Researcher: The target is a VRR-NUC domain-containing protein from Enterobacteriaceae: MASVIARLEQDLAPSVHAKALTQLANKPELLKGNYEHWDQVRYFDFMHRKHREIYELLHATPNGGARSDKVGFDMKAEGQKKGYPDATLDAARGVYHGLRLELKFGKGRPTPEQLEWQQRLREQGYCYEIVVGWEMMVKMTLRYWLLEPGQSISTD

The starting nanobody, numbered sequentially, is: QVQLQESGGGLVQPGGSLRLSCAASGFKLSMVNMGWFRQAPGKEREFVAASDIIGGTTNYADSVKGRFTISTDNAKNTVYLQMNSLNSGDTAVYYCAADPNGSDNTRNPSSYNYWGQGTQVTVSS

Backbone model:
Amino acid sequence: MASVIARLEQDLAPSVHAKALTQLANKPELLKGNYEHWDQVRYFDFMHRKHREIYELLHATPNGGARSDKVGFDMKAEGQKKGYPDATLDAARGVYHGLRLELKFGKGRPTPEQLEWQQRLREQGYCYEIVVGWEMMVKMTLRYWLLEPGQSISTD
Amino acid sequence: QVQLQESGGGLVQPGGSLRLSCAASGFKLSMVNMGWFRQAPGKEREFVAASDIIGGTTNYADSVKGRFTISTDNAKNTVYLQMNSLNSGDTAVYYCAADPNGSDNTRNPSSYNYWGQGTQVTVSS
Repeated sequence: MASVIARLEQDLAPSVHAKALTQLANKPELLKGNYEHWDQVRYFDFMHRKHREIYELLHATPNGGARSDKVGFDMKAEGQKKGYPDATLDAARGVYHGLRLELKFGKGRPTPEQLEWQQRLREQGYCYEIVVGWEMMVKMTLRYWLLEPGQSISTD
Repeated sequence: QVQLQESGGGLVQPGGSLRLSCAASGFKLSMVNMGWFRQAPGKEREFVAASDIIGGTTNYADSVKGRFTISTDNAKNTVYLQMNSLNSGDTAVYYCAADPNGSDNTRNPSSYNYWGQGTQVTVSS
């Protein structure tokens, strides 16, 4: 633990993602019940460190987490909608206007609201993918980024 | 245009070493799986080594493990294959390959969409 902190102090100006992962390393109990959260942190940390150009066009949707009924009401009143994808990449590639990603952990399944968003977004020309785990999320992001004009993800 | 250009092949004595290079253009190595394959006359193309995009995890055929090392230089957009302790069974045309889809099976040639022209390695007894 001390060696990870010392290395960050020496070599890197740590991002918010890196700081969060250091906290998890110091307190592994933070993982319980929050597996998707920590996988999303790992995804953004990797993209920030390894693919900064892509990272600058990524955005996370604030959809999850425990919160009070008042905060939840205010977010909906401000226009946030149930089931919108966890991450958005605002770059046009291939035949698509952008990428939308829903991250699942383990055997997590899409909700009906998420499937409705998938259909709507695909009908509007977006690439919408549901992926299991942060590593598959990285692979899908890079595959999307490398699409040539006219290519699609689901080419058979 | 995606292009892969191998170099560094040649004639070498048994027990010797060679370093193969594969210069890539049209994509960044850090975004794709990279692999080395080889083909001896009359045989099917066989897996040698691969590097996964996530952590640069390397994978080797049993016949070369401990003797060959795959590595990358992202600044030069080049992947290398260091081949040590060469023997006659290593004689083949060596191919560099790229898989932009990030396939889980890095050992399967069908996972790779782009291929170099190959470079000949000959180990003479």

Modeller: All structures and binding changes here are computed predictions, not measurements.

Researcher: Would you be able to tell me whether Met31Phe in CDR1, with Asn101Ser and Gly102Asn in CDR3, damages the interface?

Modeller: Yes, predicted binding suffers. Neither design has a reliable pose, so contacts can't explain why. The start remains the running best.

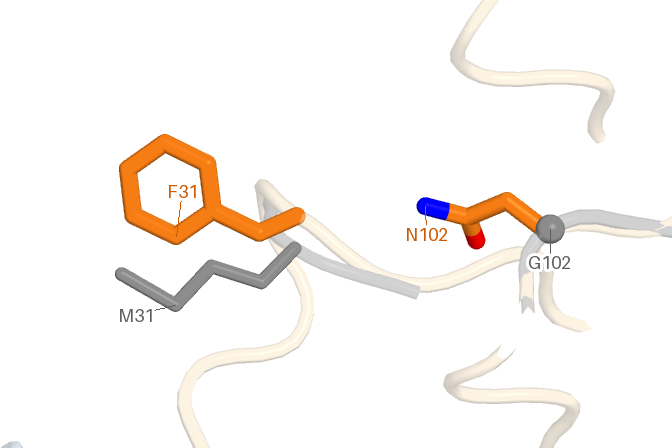
Met31Phe and Gly102Asn, with old side chains gray and new ones orange; target residues, blue in close-ups, are too distant to appear. In every panel, a dashed line is a polar contact in that particular model; the text counts only contacts that most of the models share.

Researcher: Before I put Gly55Asn in CDR2 and Gly102Gln on the order sheet, do they hurt binding?

Modeller: No, they help predicted binding greatly, and both carry forward. A credible pose emerges, with Gln102 lying against target Lys139 and Leu142 and hydrogen-bonding to Lys139 through the backbone. Asn55 finds no consistent partner. Glutamine offers packing surface that glycine lacks, so it may be the larger contributor, though this step doesn't separate them.

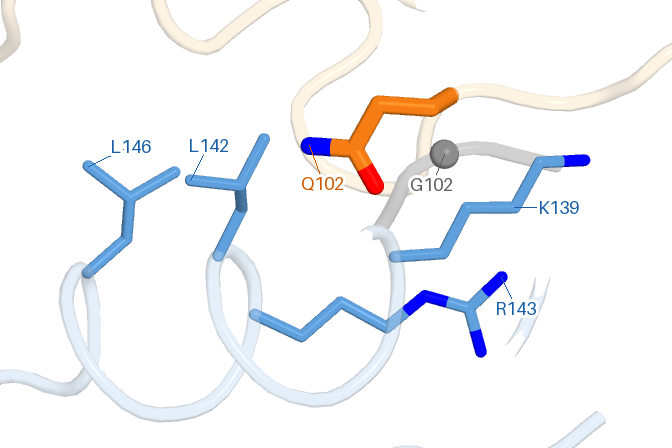
Gly102Gln with target Lys139, Leu142, Arg143 and Leu146.

Researcher: If we introduced Lys28Leu and Ser30Gly in CDR1, plus Ser103Tyr in CDR3, should we expect improvement?

Modeller: No, expect a steep decline, with no dependable pose. The serines only graze target His51 and Lys139, but Lys28 forms a salt bridge with target Glu53. Leucine can't supply that charge, which is one plausible cause. We keep the running best.

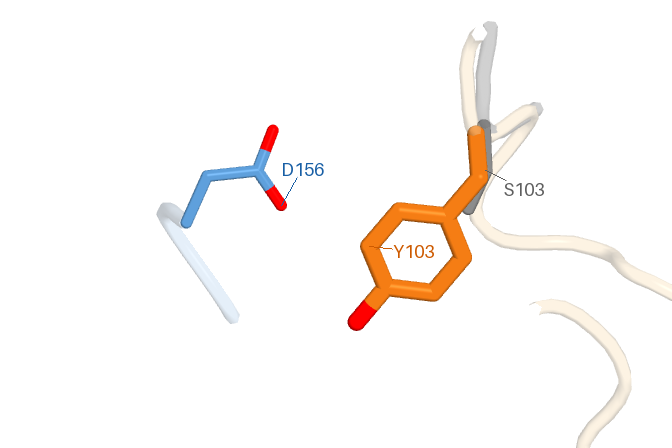
Ser103Tyr with target Asp156.

Researcher: Do Ile54Val in CDR2 and Asn101Leu hurt binding?

Modeller: No, predicted binding is essentially unchanged, so neither is adopted. The binder's Ile54 rests on target Glu135, Val138 and Lys139; the shorter valine gives up Val138. Leu101 keeps asparagine's backbone hydrogen bond to target Arg143 and adds packing there. The changes may offset each other, or both may matter little.

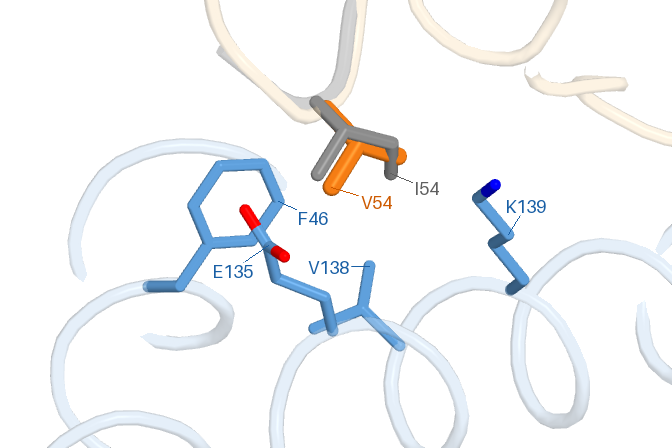
Ile54Val with target Phe46, Glu135, Val138 and Lys139.

Researcher: Do Ser30Met and Asp104Pro, in CDR3, cost us anything?

Modeller: Yes, much predicted binding is lost, and the pose becomes uncertain. Ser30 only brushes target His51, whereas Asp104 makes a salt bridge with target Lys139. Proline removes that charge and constrains the loop, making it the likelier culprit. The running best stands.

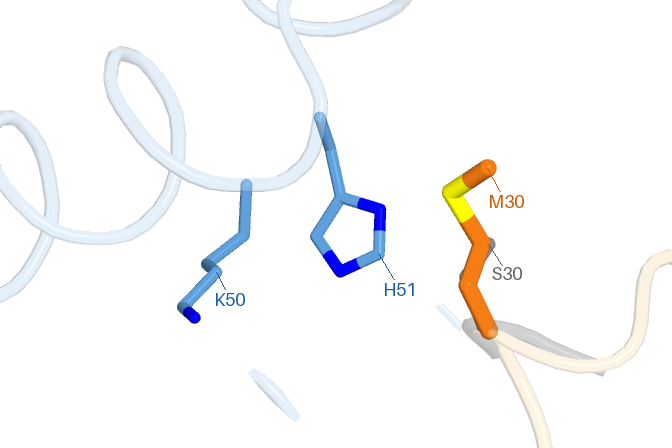
Ser30Met with target Lys50 and His51.

Researcher: Can you tell me whether Ile54Val and Gly56Asp in CDR2, with Pro100Lys in CDR3, damage the interface?

Modeller: No, they likely benefit binding, and this becomes the running best. Gly56 has no stable contact, while Asp56 pairs with the positive charge of target Lys50. Pro100 skims target Arg143 and Leu146, while Lys100 settles against Leu146. Val54 again lets go of Val138, so I infer that the gain comes from the other two.

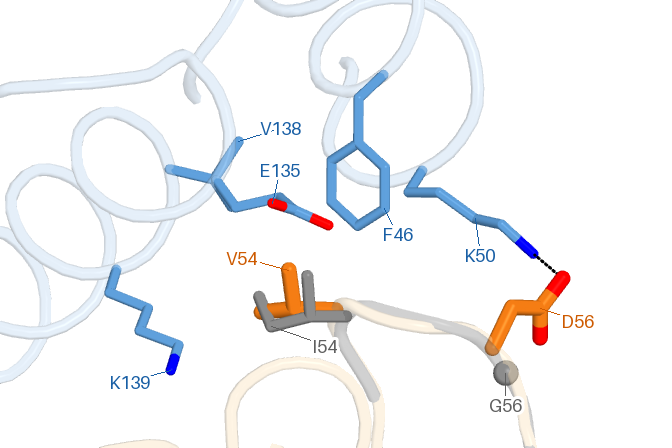
Ile54Val and Gly56Asp with target Phe46, Lys50, Glu135, Val138 and Lys139.

Researcher: Before I order Val54Ala, Asn55Asp and, in CDR3, Tyr114Asn, do they hurt binding?

Modeller: Yes, predicted binding suffers badly and no trustworthy pose remains, so we drop them. Alanine offers less surface than valine to target Glu135 and Lys139. Asn55 sits just within reach of Glu135, which could repel an aspartate. Tyr114 has no lasting target contact, but might support the loop.

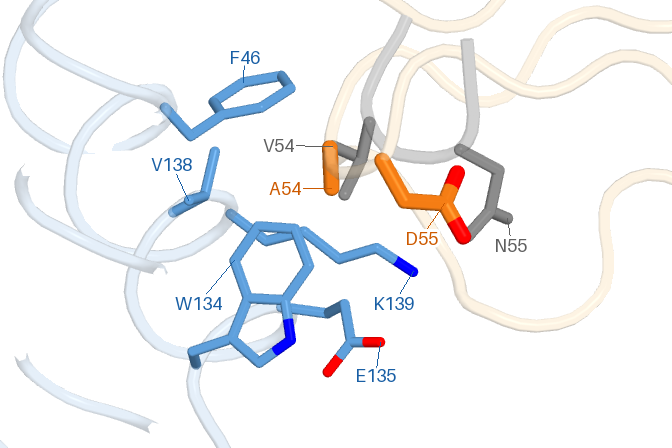
Val54Ala and Asn55Asp with target Phe46, Trp134, Glu135, Val138 and Lys139.

Researcher: If we introduced Asn101Gln and Gln102Val, should the binder improve?

Modeller: No, expect a decline; the running best stays. Gln101 preserves the backbone bond to target Arg143, and Lys100 even gains a salt bridge with target Glu148. Val102 still contacts target Lys139 and Leu142 but loses the backbone bond to Lys139, perhaps because branching so near the main chain shifts the loop.

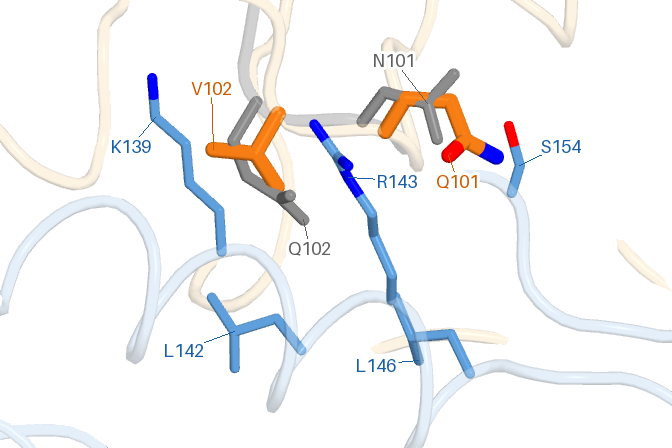
Asn101Gln and Gln102Val with target Lys139, Leu142, Arg143, Leu146 and Ser154.

Researcher: Do Ile53Gln in CDR2, Val54Arg and Asp104Leu hurt binding?

Modeller: Yes, they hurt predicted binding severely, leaving no convincing pose, and are discarded. Ile53 lightly touches hydrophobic target Phe46 and Leu142, which may suit glutamine poorly. Arginine puts a bulky positive group where valine meets target Lys139, and leucine can't replace Asp104's salt bridge to that same lysine. Any of these could contribute.

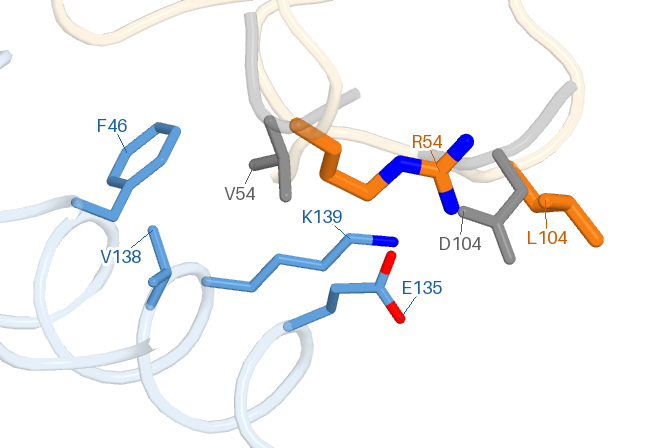
Val54Arg and Asp104Leu with target Phe46, Glu135, Val138 and Lys139.

Researcher: Do Lys28Ser, Gln102Ser and Asp104Tyr cost us any binding?

Modeller: Yes, the predicted loss is large, so the running best holds. The salt bridges from Lys28 to target Glu53 and from Asp104 to target Lys139 both disappear. Ser102 still rests on Lys139 but loses the backbone bond and target Leu142. Elsewhere, Met31 leaves the target's Ile54 and Leu142, and Asn101 loses its bond to target Arg143. CDR2 gains contacts, including a salt bridge from Asp52 to Lys139, but these apparently don't compensate.

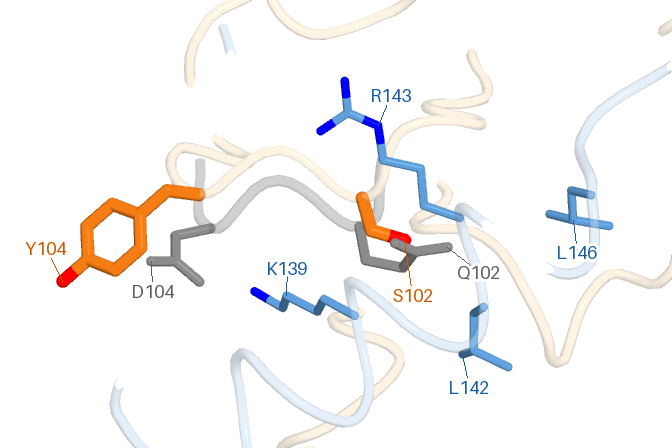
Gln102Ser and Asp104Tyr with target Lys139, Leu142, Arg143 and Leu146.

Researcher: Would you be able to say whether Val54Gly, Asn101Asp and Asp104Glu damage the interface?

Modeller: Yes, binding likely suffers greatly, and none is kept. The pose is too uncertain to read. Glycine removes the side chain that meets target Glu135 and Lys139, and Asp101 adds charge beside target Arg143. Glu104 retains the charge that pairs with Lys139 but is longer. I can't apportion the loss.

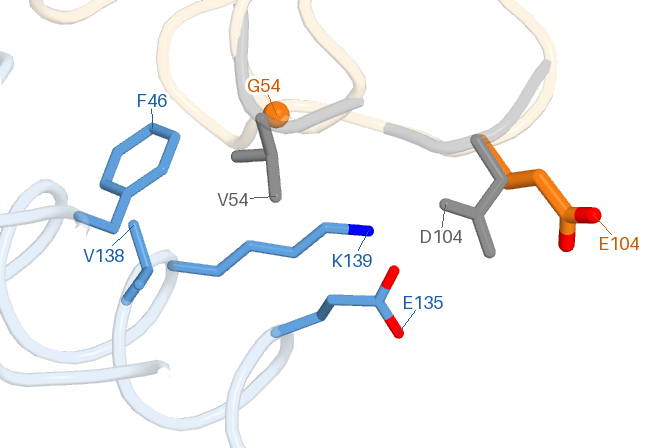
Val54Gly and Asp104Glu with target Phe46, Glu135, Val138 and Lys139.

Researcher: Before Asp52Tyr and Ile53Ala in CDR2 go on the order sheet, do they hurt binding?

Modeller: No, they're predicted to help, giving a new running best. Asp52 has no regular partner and Tyr52 only grazes target Lys139. Ala53, like isoleucine, just brushes target Phe46 and Leu142. The clearer change is at Asn55, which now lies against target Trp134 and Glu135 and hydrogen-bonds to Glu135. The pair may work indirectly, by reseating the loop.

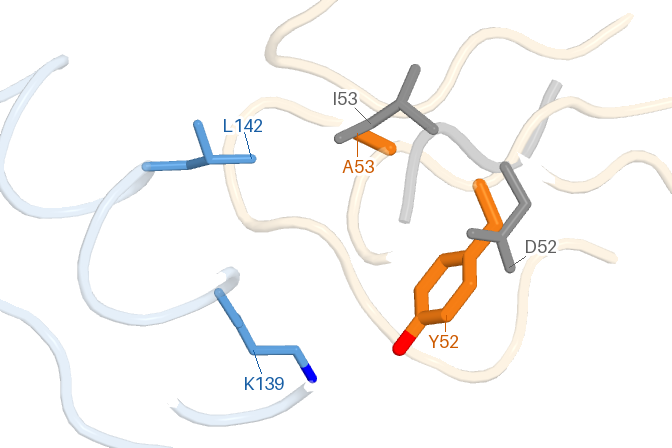
Asp52Tyr and Ile53Ala with target Lys139 and Leu142.

Researcher: If we introduced Met31Leu and Asn101Arg, should we expect improvement?

Modeller: No, expect no meaningful change, so we take neither. Met31 spans the target's Ile54, Leu142, Trp145 and Leu146; the shorter, branched leucine reaches only the last two. Arg101 keeps the backbone bond to target Arg143, adding a hydrogen bond to target Ser154 and a salt bridge with target Asp156, but brings its positive charge close to Arg143. Lys100 gains packing on Leu146, while Asn55 loses target Trp134. These effects seem to cancel.

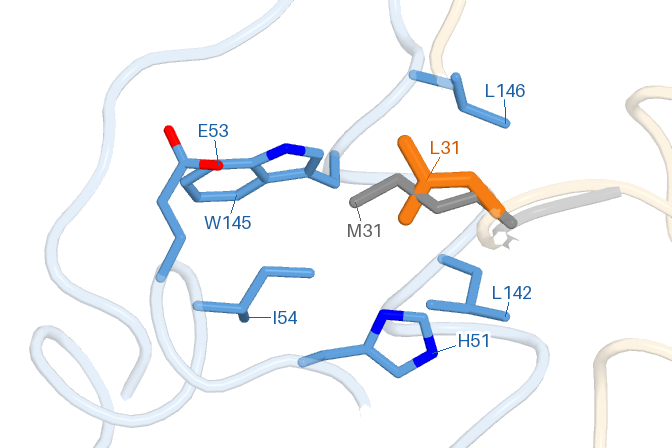
Met31Leu with target His51, Glu53, Ile54, Leu142, Trp145 and Leu146.

Researcher: Do Leu29Val and Ser30Pro in CDR1, with Asn101Leu, hurt binding?

Modeller: No, they help predicted binding, and all three join the running best. Leu101 keeps the backbone bond and adds packing against target Arg143, while Lys100 gains a salt bridge with target Glu148. Position 29 stays off the target, and Pro30 skims target His51 as serine does. Proline might steady CDR1, but no single mutation can claim the gain, especially as Asn101Leu appears in an earlier neutral step.

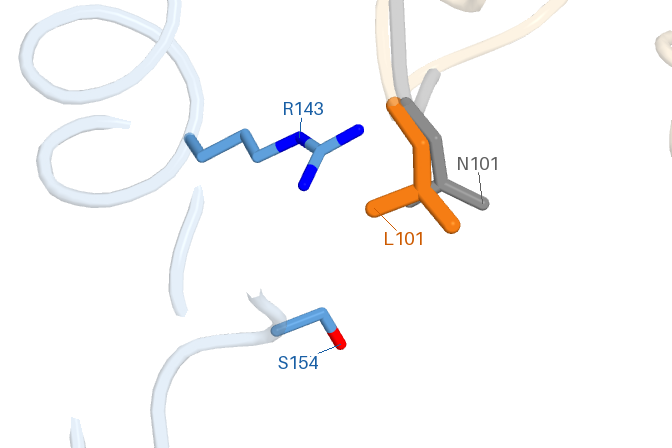
Asn101Leu with target Arg143 and Ser154.

Researcher: Do Pro30Ser, Met31Leu and Gln102Leu cost us anything?

Modeller: Yes, predicted binding falls, and we keep the running best. Ser30 retains the light touch on target His51, but Leu31 again loses the target's Ile54 and Leu142. Leu102 preserves glutamine's contacts and adds packing on target Arg143, while Leu101 loses its own packing there. Poorer coverage of the hydrophobic patch or a looser CDR1 could explain the decline.

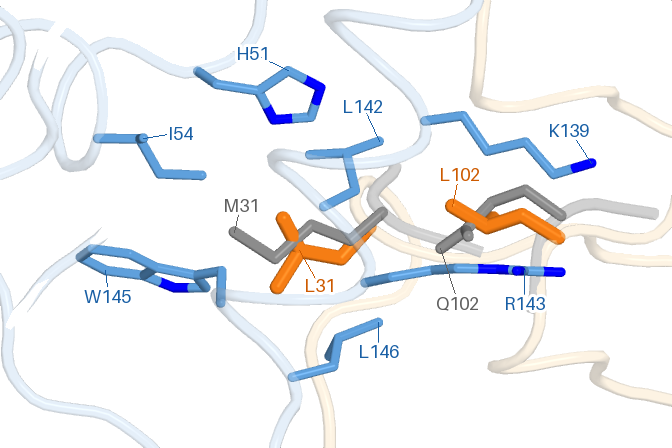
Met31Leu and Gln102Leu with target His51, Ile54, Lys139, Leu142, Arg143, Trp145 and Leu146.

Researcher: Which design is best overall?

Modeller: The one from the step adding Leu29Val, Ser30Pro and Asn101Leu. It is predicted to bind far better than the start, with a confidently modelled interface: QVQLQESGGGLVQPGGSLRLSCAASGFKVPMVNMGWFRQAPGKEREFVAASYAVNDTTNYADSVKGRFTISTDNAKNTVYLQMNSLNSGDTAVYYCAADKLQSDNTRNPSSYNYWGQGTQVTVSS

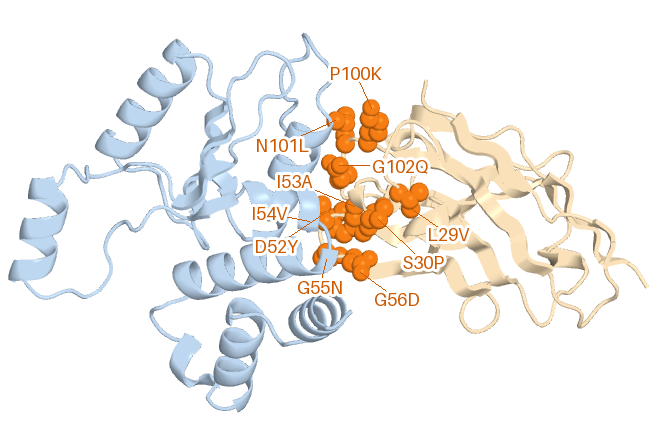
The final complex, with the target pale blue, the binder pale orange and side chains differing from the start as orange spheres.

Researcher: What does this target want from a binder?

Modeller: The predictions favor hydrophobic packing on its helices, surrounded by matched charges. A long, flexible Met31 covers the target's Ile54, Leu142, Trp145 and Leu146. Positive Lys28 and Lys100 meet target Glu53 and Glu148, while negative Asp56 and Asp104 meet target Lys50 and Lys139.

In CDR2, they favor valine or isoleucine at 54 against target Glu135 and Lys139, and a neutral hydrogen-bonding Asn55 beside target Trp134 and Glu135. In CDR3, Leu101 and Gln102 combine packing with backbone bonds to target Arg143 and Lys139, and position 101 appears the more tolerant.

They disfavor replacing Lys28 or Asp104, putting tiny or positive residues at 54, placing an acid at 55, and shortening Gln102. Those mutations always come with others, so each warning is an inference.